The target was a VRR-NUC domain-containing protein from Peptoniphilaceae.

Target sequence: MRGKEGKIQREIADAINGTELGRCWVATSGLLKSPDGRRFVRALPEGFPDLFGYRKADGKMFFIEVKTASGRVSQPQIDFMRSELSTKVLYGIARSIEDAFEILGYEQGKLL

Starting minibinder sequence: MSRAERELLRFLRRQDPERARRFLRLLDADESVAGFLYRIIAKQHPGDPPVVSMIMKALIREMEASQ

Predicted complex (target, then binder):
Amino acid sequence: MRGKEGKIQREIADAINGTELGRCWVATSGLLKSPDGRRFVRALPEGFPDLFGYRKADGKMFFIEVKTASGRVSQPQIDFMRSELSTKVLYGIARSIEDAFEILGYEQGKLL
Amino acid sequence: MSRAERELLRFLRRQDPERARRFLRLLDADESVAGFLYRIIAKQHPGDPPVVSMIMKALIREMEASQ
């Protein structure tokens, strides 16, 4: 369900894409029919982060989990983070646009 | 290049050669977004290149549509 978190996801992606600092996509996923049409498969694995993209300064990839103030990291999200993300990518939890830019390496009030 | 990557490149090439060139650039580095997505999807569906290809085509279409 994409209620409040889905709205925040789009707002963060729009904010990043409105700058020259990064390119961001919302991980919009759903079910796809298999090539033979007989079953549905997920487009992205469970636990995949809500937003993904790259920082324009150096091309470094980033992944962002978006949570409301009360949102919790789910077990699939923890499992994905542990198994698939490395120190070569940027990763974090964002509850605001400011959090998202901090994940990309731009501190509030000290943007470079 | 995997079978899934070749199928996606063939699809993009038919649609727009410039897009195919962009896709190839995204796939060339381990750190590229498209390359990372491919590795994740291929791992999710081992031994099923048609499913991987279908998913990657859908993701690339969404990524290009959001520009």

All structures and binding outcomes described here were predicted computationally, and none was measured.

The first round made Asp30→Met in helix 2 of the binder, and the variant scored above the starting design. The aspartate had only grazed target Met61, whereas the methionine lay against target Trp25, probably a better match for a flexible, nonpolar side chain. Binder Arg22 also gained a salt bridge to target Glu20, and binder Arg25 reached the target's Ala57 backbone and Asp58. This variant became the running best.

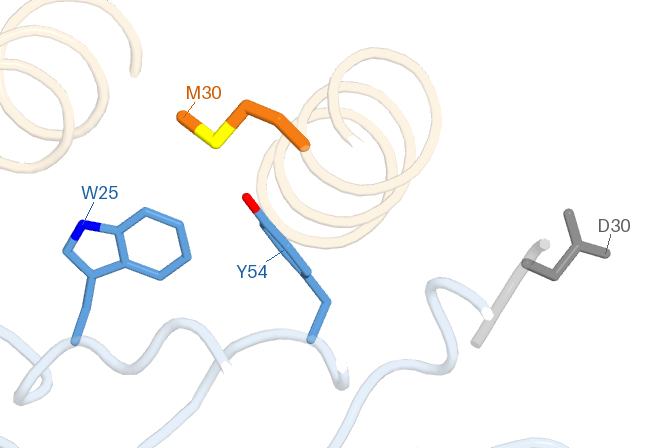
Asp30→Met near target Trp25 and Tyr54, with the old binder overlaid on the new pose, the old side chain gray, the new one orange and target residues blue. Each close-up shows one of several predicted models, with close polar atoms joined by dashes; only those that persist from model to model count as bonds in the text.

Round 2 combined Arg39→Lys and Gln44→Glu in helix 2 with Val51→Thr in helix 3, and scored far below the running best. Gln44 had rested on target Pro45 and Val51 on target Val41, while Arg39 had no lasting contact. A polar threonine may have suited the target valine poorly, but no reliable complex emerged, and the substitutions' effects could not be separated.

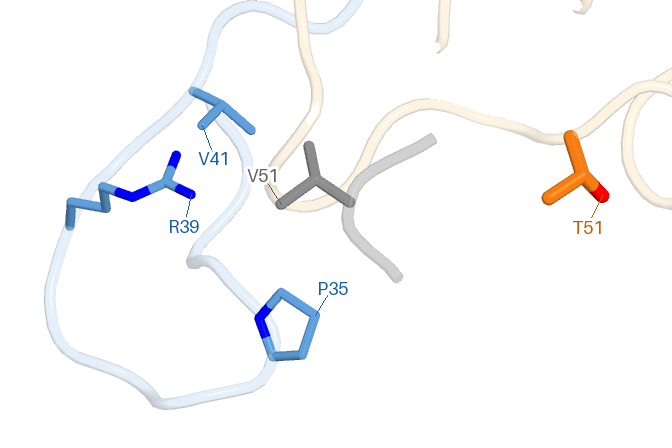
Val51→Thr, overlaid on the earlier pose, with target Pro35, Arg39 and Val41.

In round 3, Leu59→Val in helix 3 was predicted to be neutral. The shorter side chain no longer reached target Leu44, and other contacts were both gained and lost. The leucine's packing therefore seemed dispensable, though the running best stayed unchanged.

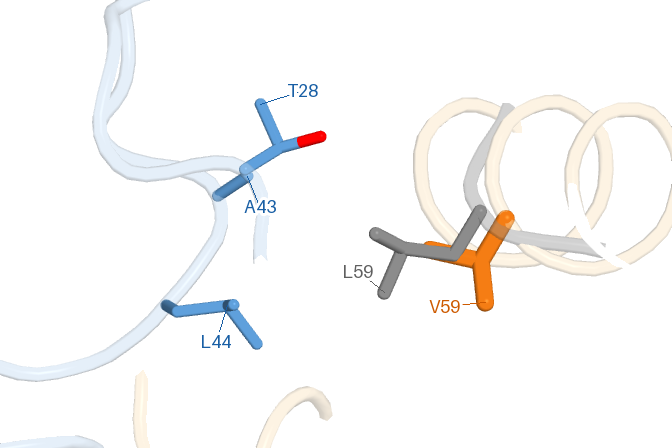
Leu59→Val with target Thr28, Ala43 and Leu44.

Arg22→Trp and Leu37→Met in helix 2, together with Ile55→Ser in helix 3, were predicted to be strongly deleterious in round 4. The original residues had paired with target Glu20 (Arg22), met target Phe48 and Phe52 (Leu37), and covered target Leu32, Val41 and Ala43 (Ile55). The variant could not be placed with confidence. Disturbing hydrophobic packing on both helices at once was a plausible cause.

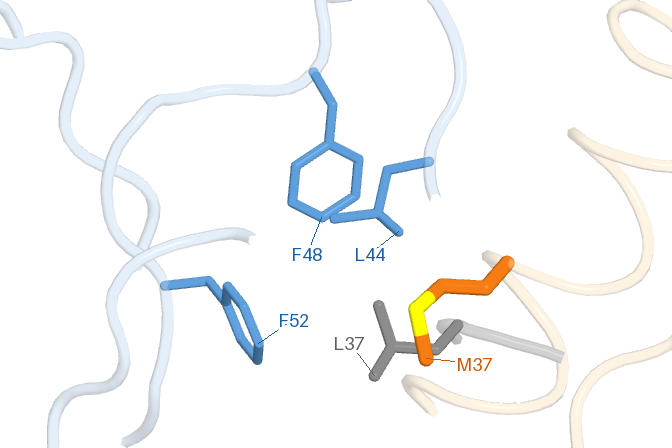
Leu37→Met, overlaid on the earlier pose, with target Leu44, Phe48 and Phe52.

Round 5 tested Ala29→Gly in helix 2, which scored below the running best. The alanine had fitted against target Tyr54 and Gly59, which the glycine scarcely reached, and binder Phe36 lost contact with target Phe48. Removing the methyl group probably cost packing, and glycine's flexibility may also have loosened the helix.

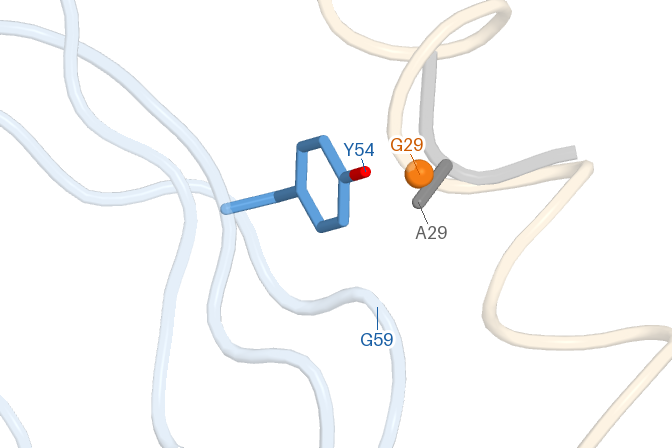
Ala29→Gly with target Tyr54 and Gly59.

Leu26→Met, a turn earlier in the same helix, scored level with the running best in round 6 and was not kept. Leucine had leaned on target Lys56, while methionine only brushed target Tyr54. The salt bridge from binder Arg22 to target Glu20 also disappeared, suggesting that neither it nor the leucine's packing contributed much.

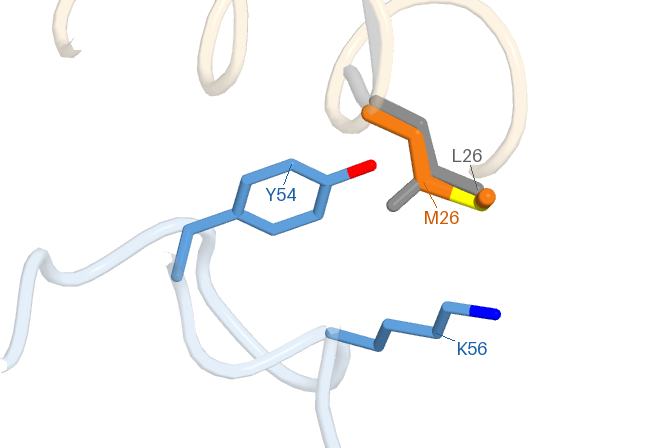
Leu26→Met with target Tyr54 and Lys56.

Round 7 introduced Arg25→Glu in helix 2, a substitution predicted to be deleterious. Arginine had donated a hydrogen bond to the backbone of target Ala57 and lain along target Asp58, but glutamate kept only a glancing contact with Ala57. A carboxylate cannot donate that bond, and it may have been repelled by the target aspartate.

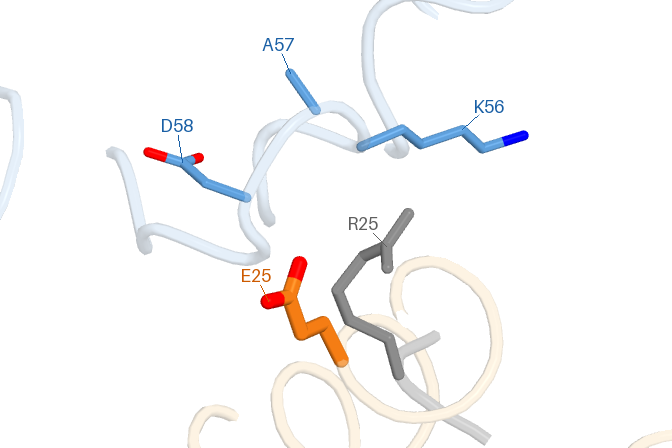
Arg25→Glu with target Lys56, Ala57 and Asp58.

With Leu26→Asp, round 8 scored above the running best. Where leucine had simply touched target Lys56, aspartate formed a salt bridge with it and also packed against target Tyr54. Because methionine had made no difference here, the complementary charge was the likely advantage. Although binder Arg22 and Phe36 lost their respective contacts with target Glu20 and Phe48, Asp26 was carried forward alongside Met30.

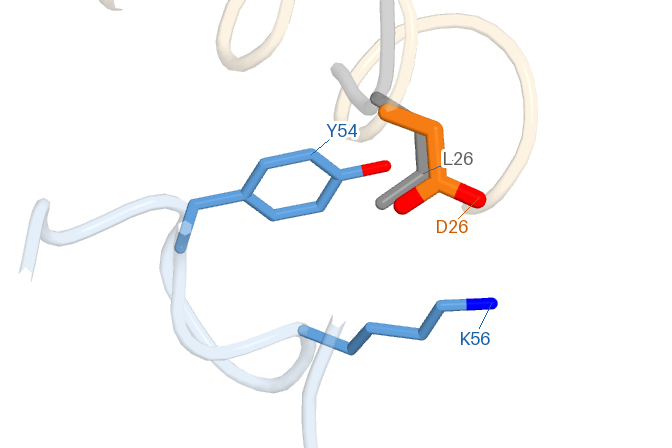
Leu26→Asp with target Tyr54 and Lys56.

The prediction for round 9, Glu62→Gln in helix 3, was neutral. Glutamate had hardly engaged target Thr28, and glutamine made a hydrogen bond to the backbone of target Val26. Such a bond may merely replace one to water, which could explain the lack of gain. Glu62 remained.

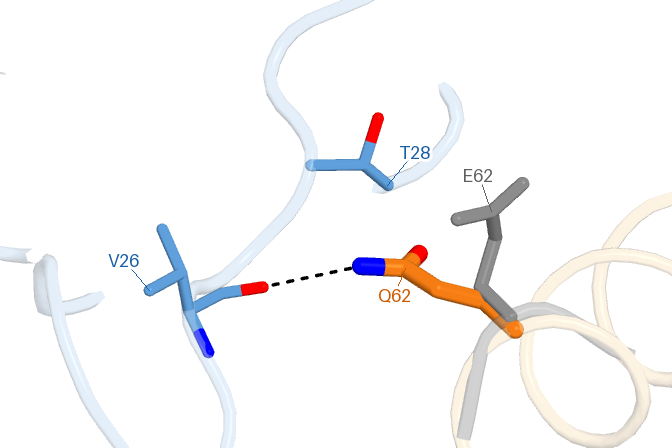
Glu62→Gln with target Val26 and Thr28.

Round 10 made Ala58→Met in helix 3 and scored about the same as the running best. Methionine kept alanine's contact with target Leu32 and extended to target Thr28. However, binder Pro50 came away from target Pro35, and binder Ile55 from target Leu32 and Val41. The larger side chain appeared to trade one patch of packing for another, and the variant was set aside.

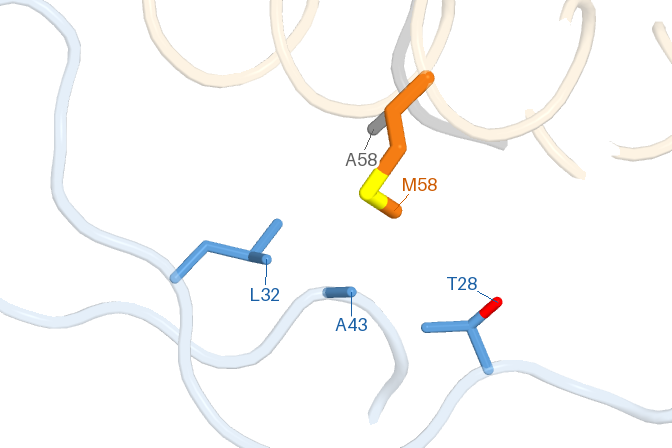
Ala58→Met with target Thr28, Leu32 and Ala43.

In round 11, Asp26→Leu and Arg39→Lys in helix 2 joined Pro49→Ala in helix 3, and the set was predicted to be highly deleterious. No dependable binding arrangement was found. Leucine could not keep the salt bridge to target Lys56, yet earlier designs had docked with Leu26, so this was at most a partial explanation. Neither Arg39 nor Pro49 had a steady target contact, leaving the size of the drop unexplained.

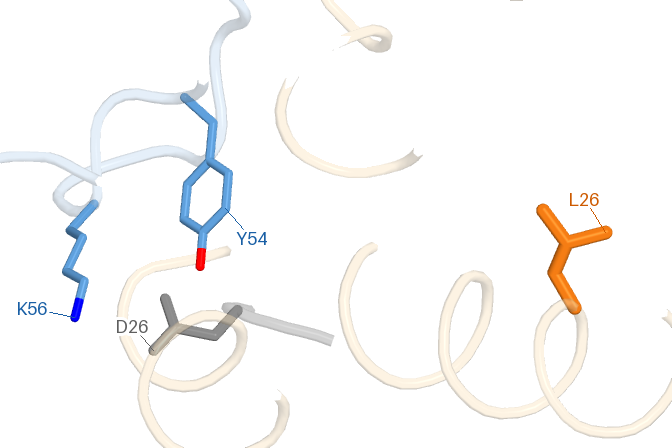
Asp26→Leu, overlaid on the earlier pose, with target Tyr54 and Lys56.

Round 12 grouped Asp26→Leu, Tyr38→Ala and Leu59→Ile, and scored far below the running best. Asp26 had engaged target Tyr54 and Lys56, and Leu59 target Leu44, but the variant's placement was too uncertain to show new contacts. Tyr38, in helix 2, had no persistent partner on the target. Its ring may have supported the binder's own fold, although no variant tested that alone.

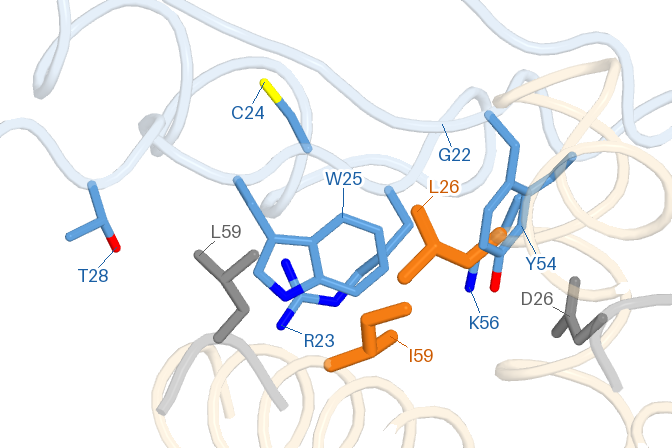
Asp26→Leu and Leu59→Ile, overlaid on the earlier pose, with target residues including Trp25, Thr28, Tyr54 and Lys56.

For round 13, Ala29→Ile and Ser32→Asn in helix 2 were made with Ser66→Arg in helix 3, and the predicted effect was strongly deleterious. Ile29 still met target Tyr54 and Gly59, while Asn32 lost serine's faint contact with target Met61. Arg66 kept the backbone hydrogen bond to target Arg23, but exchanged serine's side-chain bonds to target Arg23 and Trp25 for packing on the tryptophan. Binder Asp26 also lost target Tyr54, and binder Phe36 lost target Phe80 and Leu85. Extra bulk at position 29 might have shifted helix 2, though no single substitution could be blamed.

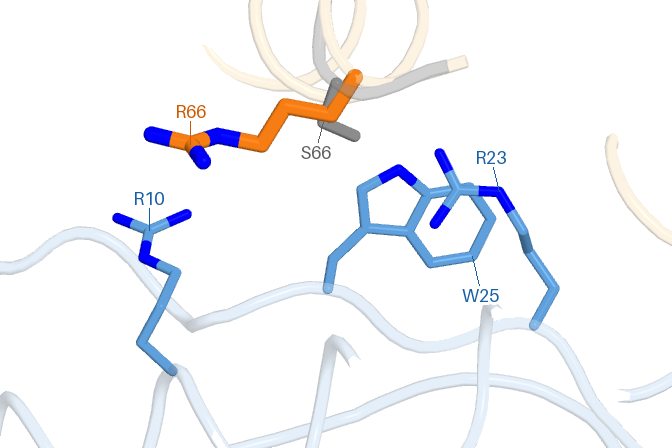
Ser66→Arg with target Arg10, Arg23 and Trp25.

Round 14 combined Glu5→Gln in helix 1 with Ala58→Met and Leu59→Gln in helix 3, and was predicted to be beneficial. Position 5 had no steady target contact before or after. Met58 again spanned target Thr28 and Leu32, with some packing lost at binder Pro50 and Ile55. Gln59 preserved leucine's contact with target Leu44 and added hydrogen bonds to the backbone of target Thr28 and Ala43. Since Met58 alone had been neutral, these bonds were a plausible source of the gain, but Gln59 was never tested by itself. All three substitutions entered the running best.

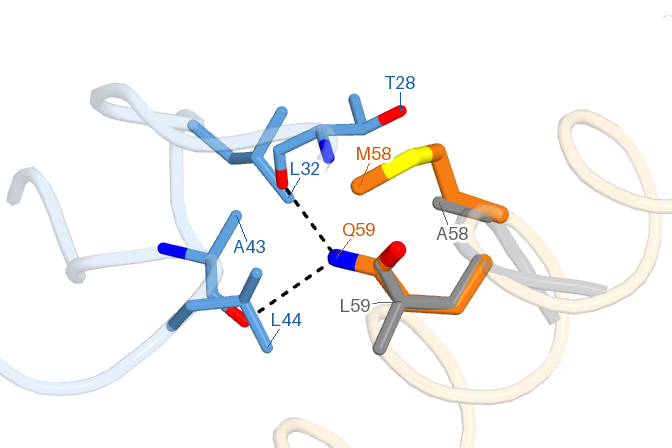
Leu59→Gln and Ala58→Met with target Thr28, Leu32, Ala43 and Leu44.

Gln44→Glu, at the end of helix 2, scored on a par with the running best in round 15 and was not adopted. Both side chains rested on target Pro45, so this contact seemed to depend on their shared shape more than on charge. New contacts elsewhere, including a hydrogen bond from binder Asp26 to target Tyr54, brought no clear advantage.

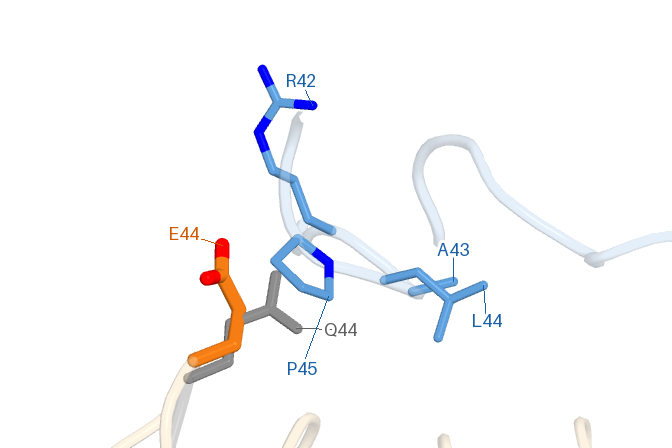
Gln44→Glu with target Arg42, Ala43, Leu44 and Pro45.

Round 16 tried Glu62→Gln on the updated running best, where it was predicted to be neutral. Either residue lay against target Thr28, and binder Ser66 lost its side-chain hydrogen bond to target Arg23. As in round 9, the charge at position 62 appeared unimportant, and glutamate stayed.

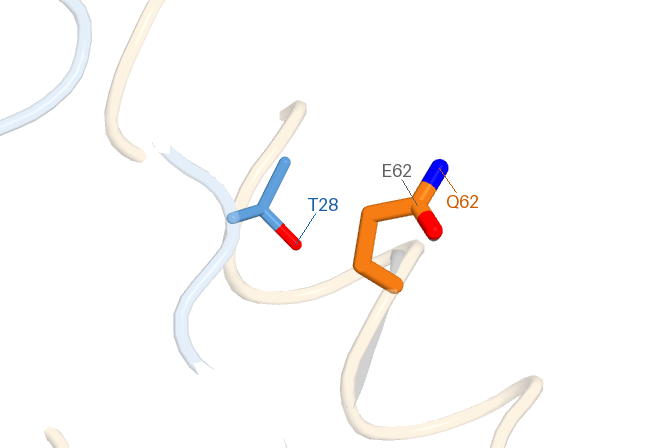
Glu62→Gln with target Thr28.

In round 17, Gly35→Ala and Gln44→Glu in helix 2, with Met54→Glu in helix 3, scored far below the running best. Met54 had stretched across target Leu32, Lys33, Ser34 and Pro35, whereas Gly35 had no regular contact. The variant gave no credible complex. Gln44→Glu had been tolerated alone, so suspicion fell on a charge replacing methionine's nonpolar packing, or on crowding by the new methyl group at position 35.

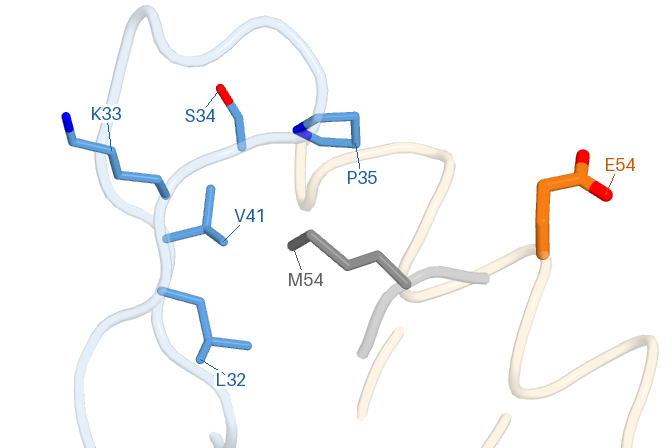
Met54→Glu, overlaid on the earlier pose, with target Leu32, Lys33, Ser34, Pro35 and Val41.

Round 18 placed Asp26→Leu, Glu31→Arg and Gln44→Glu along helix 2, a combination predicted to be severely deleterious. It removed the charged partner of target Lys56, reversed a charge that had no stable target contact, and altered the residue beside target Pro45. No trustworthy pose resulted, and the former contacts did not fully explain so large a loss.

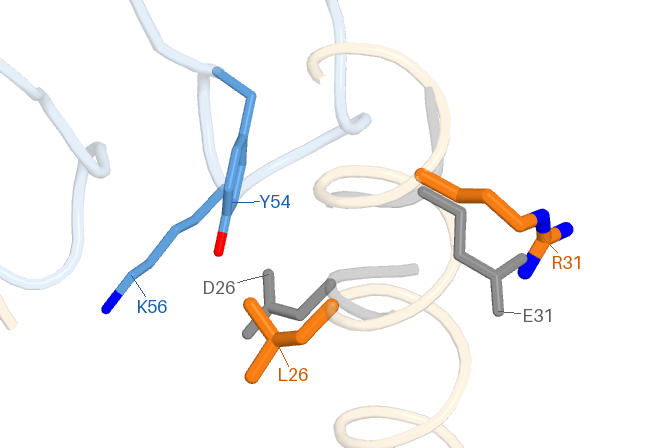
Asp26→Leu and Glu31→Arg with target Tyr54 and Lys56.

The best design overall was that of round 14, carrying Glu5→Gln, Leu26→Asp, Asp30→Met, Ala58→Met and Leu59→Gln. It scored far above the starting design, and its interface was predicted with confidence.

Final sequence: MSRAQRELLRFLRRQDPERARRFLRDLDAMESVAGFLYRIIAKQHPGDPPVVSMIMKMQIREMEASQ

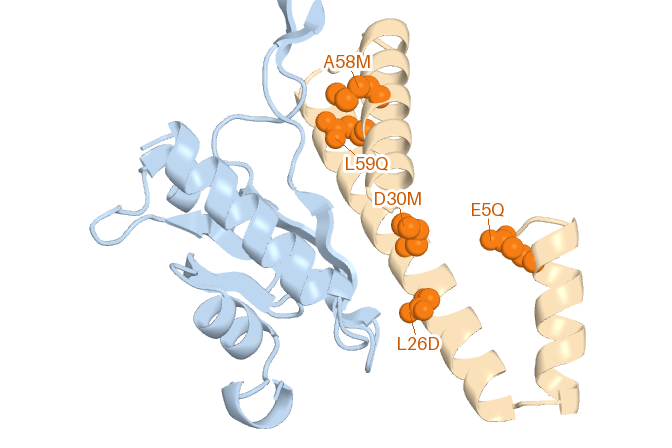
The whole final complex, with the target pale blue, the binder pale orange and the side chains that differ from the start shown as orange spheres.

The predictions favored a binder that presented a hydrophobic face along helices 2 and 3. Binder Val33, Phe36, Leu37 and Ile40 covered the surface around target Phe48, Phe52, Met61 and Phe80. Binder Met30 and Met63 met target Trp25, while binder Val51, Met54, Ile55 and Met58 lay over the region of target Leu32, Val41 and Ala43. Most of these positions were never varied alone, so their importance was inferred largely from contacts. Single substitutions did support methionine over aspartate at position 30 and alanine over glycine at position 29.

Around that face, the predictions favored polar groups with specific partners: arginine at binder position 25 for the target's Ala57 backbone and Asp58, and aspartate at position 26 for target Lys56. Less certainly, they favored glutamine at position 59 to bond with the target backbone, and serine at position 66 for target Arg23 and Trp25. Binder Lys43 and Asp48 supplied untested salt bridges to target Glu84 and Arg39, and binder positions 44 and 62 accepted either glutamine or glutamate. The changes to avoid were an acid at position 25, glycine at position 29 and, on the evidence of combined substitutions only, polar or charged replacements for the nonpolar residues at binder positions 51, 54 and 55.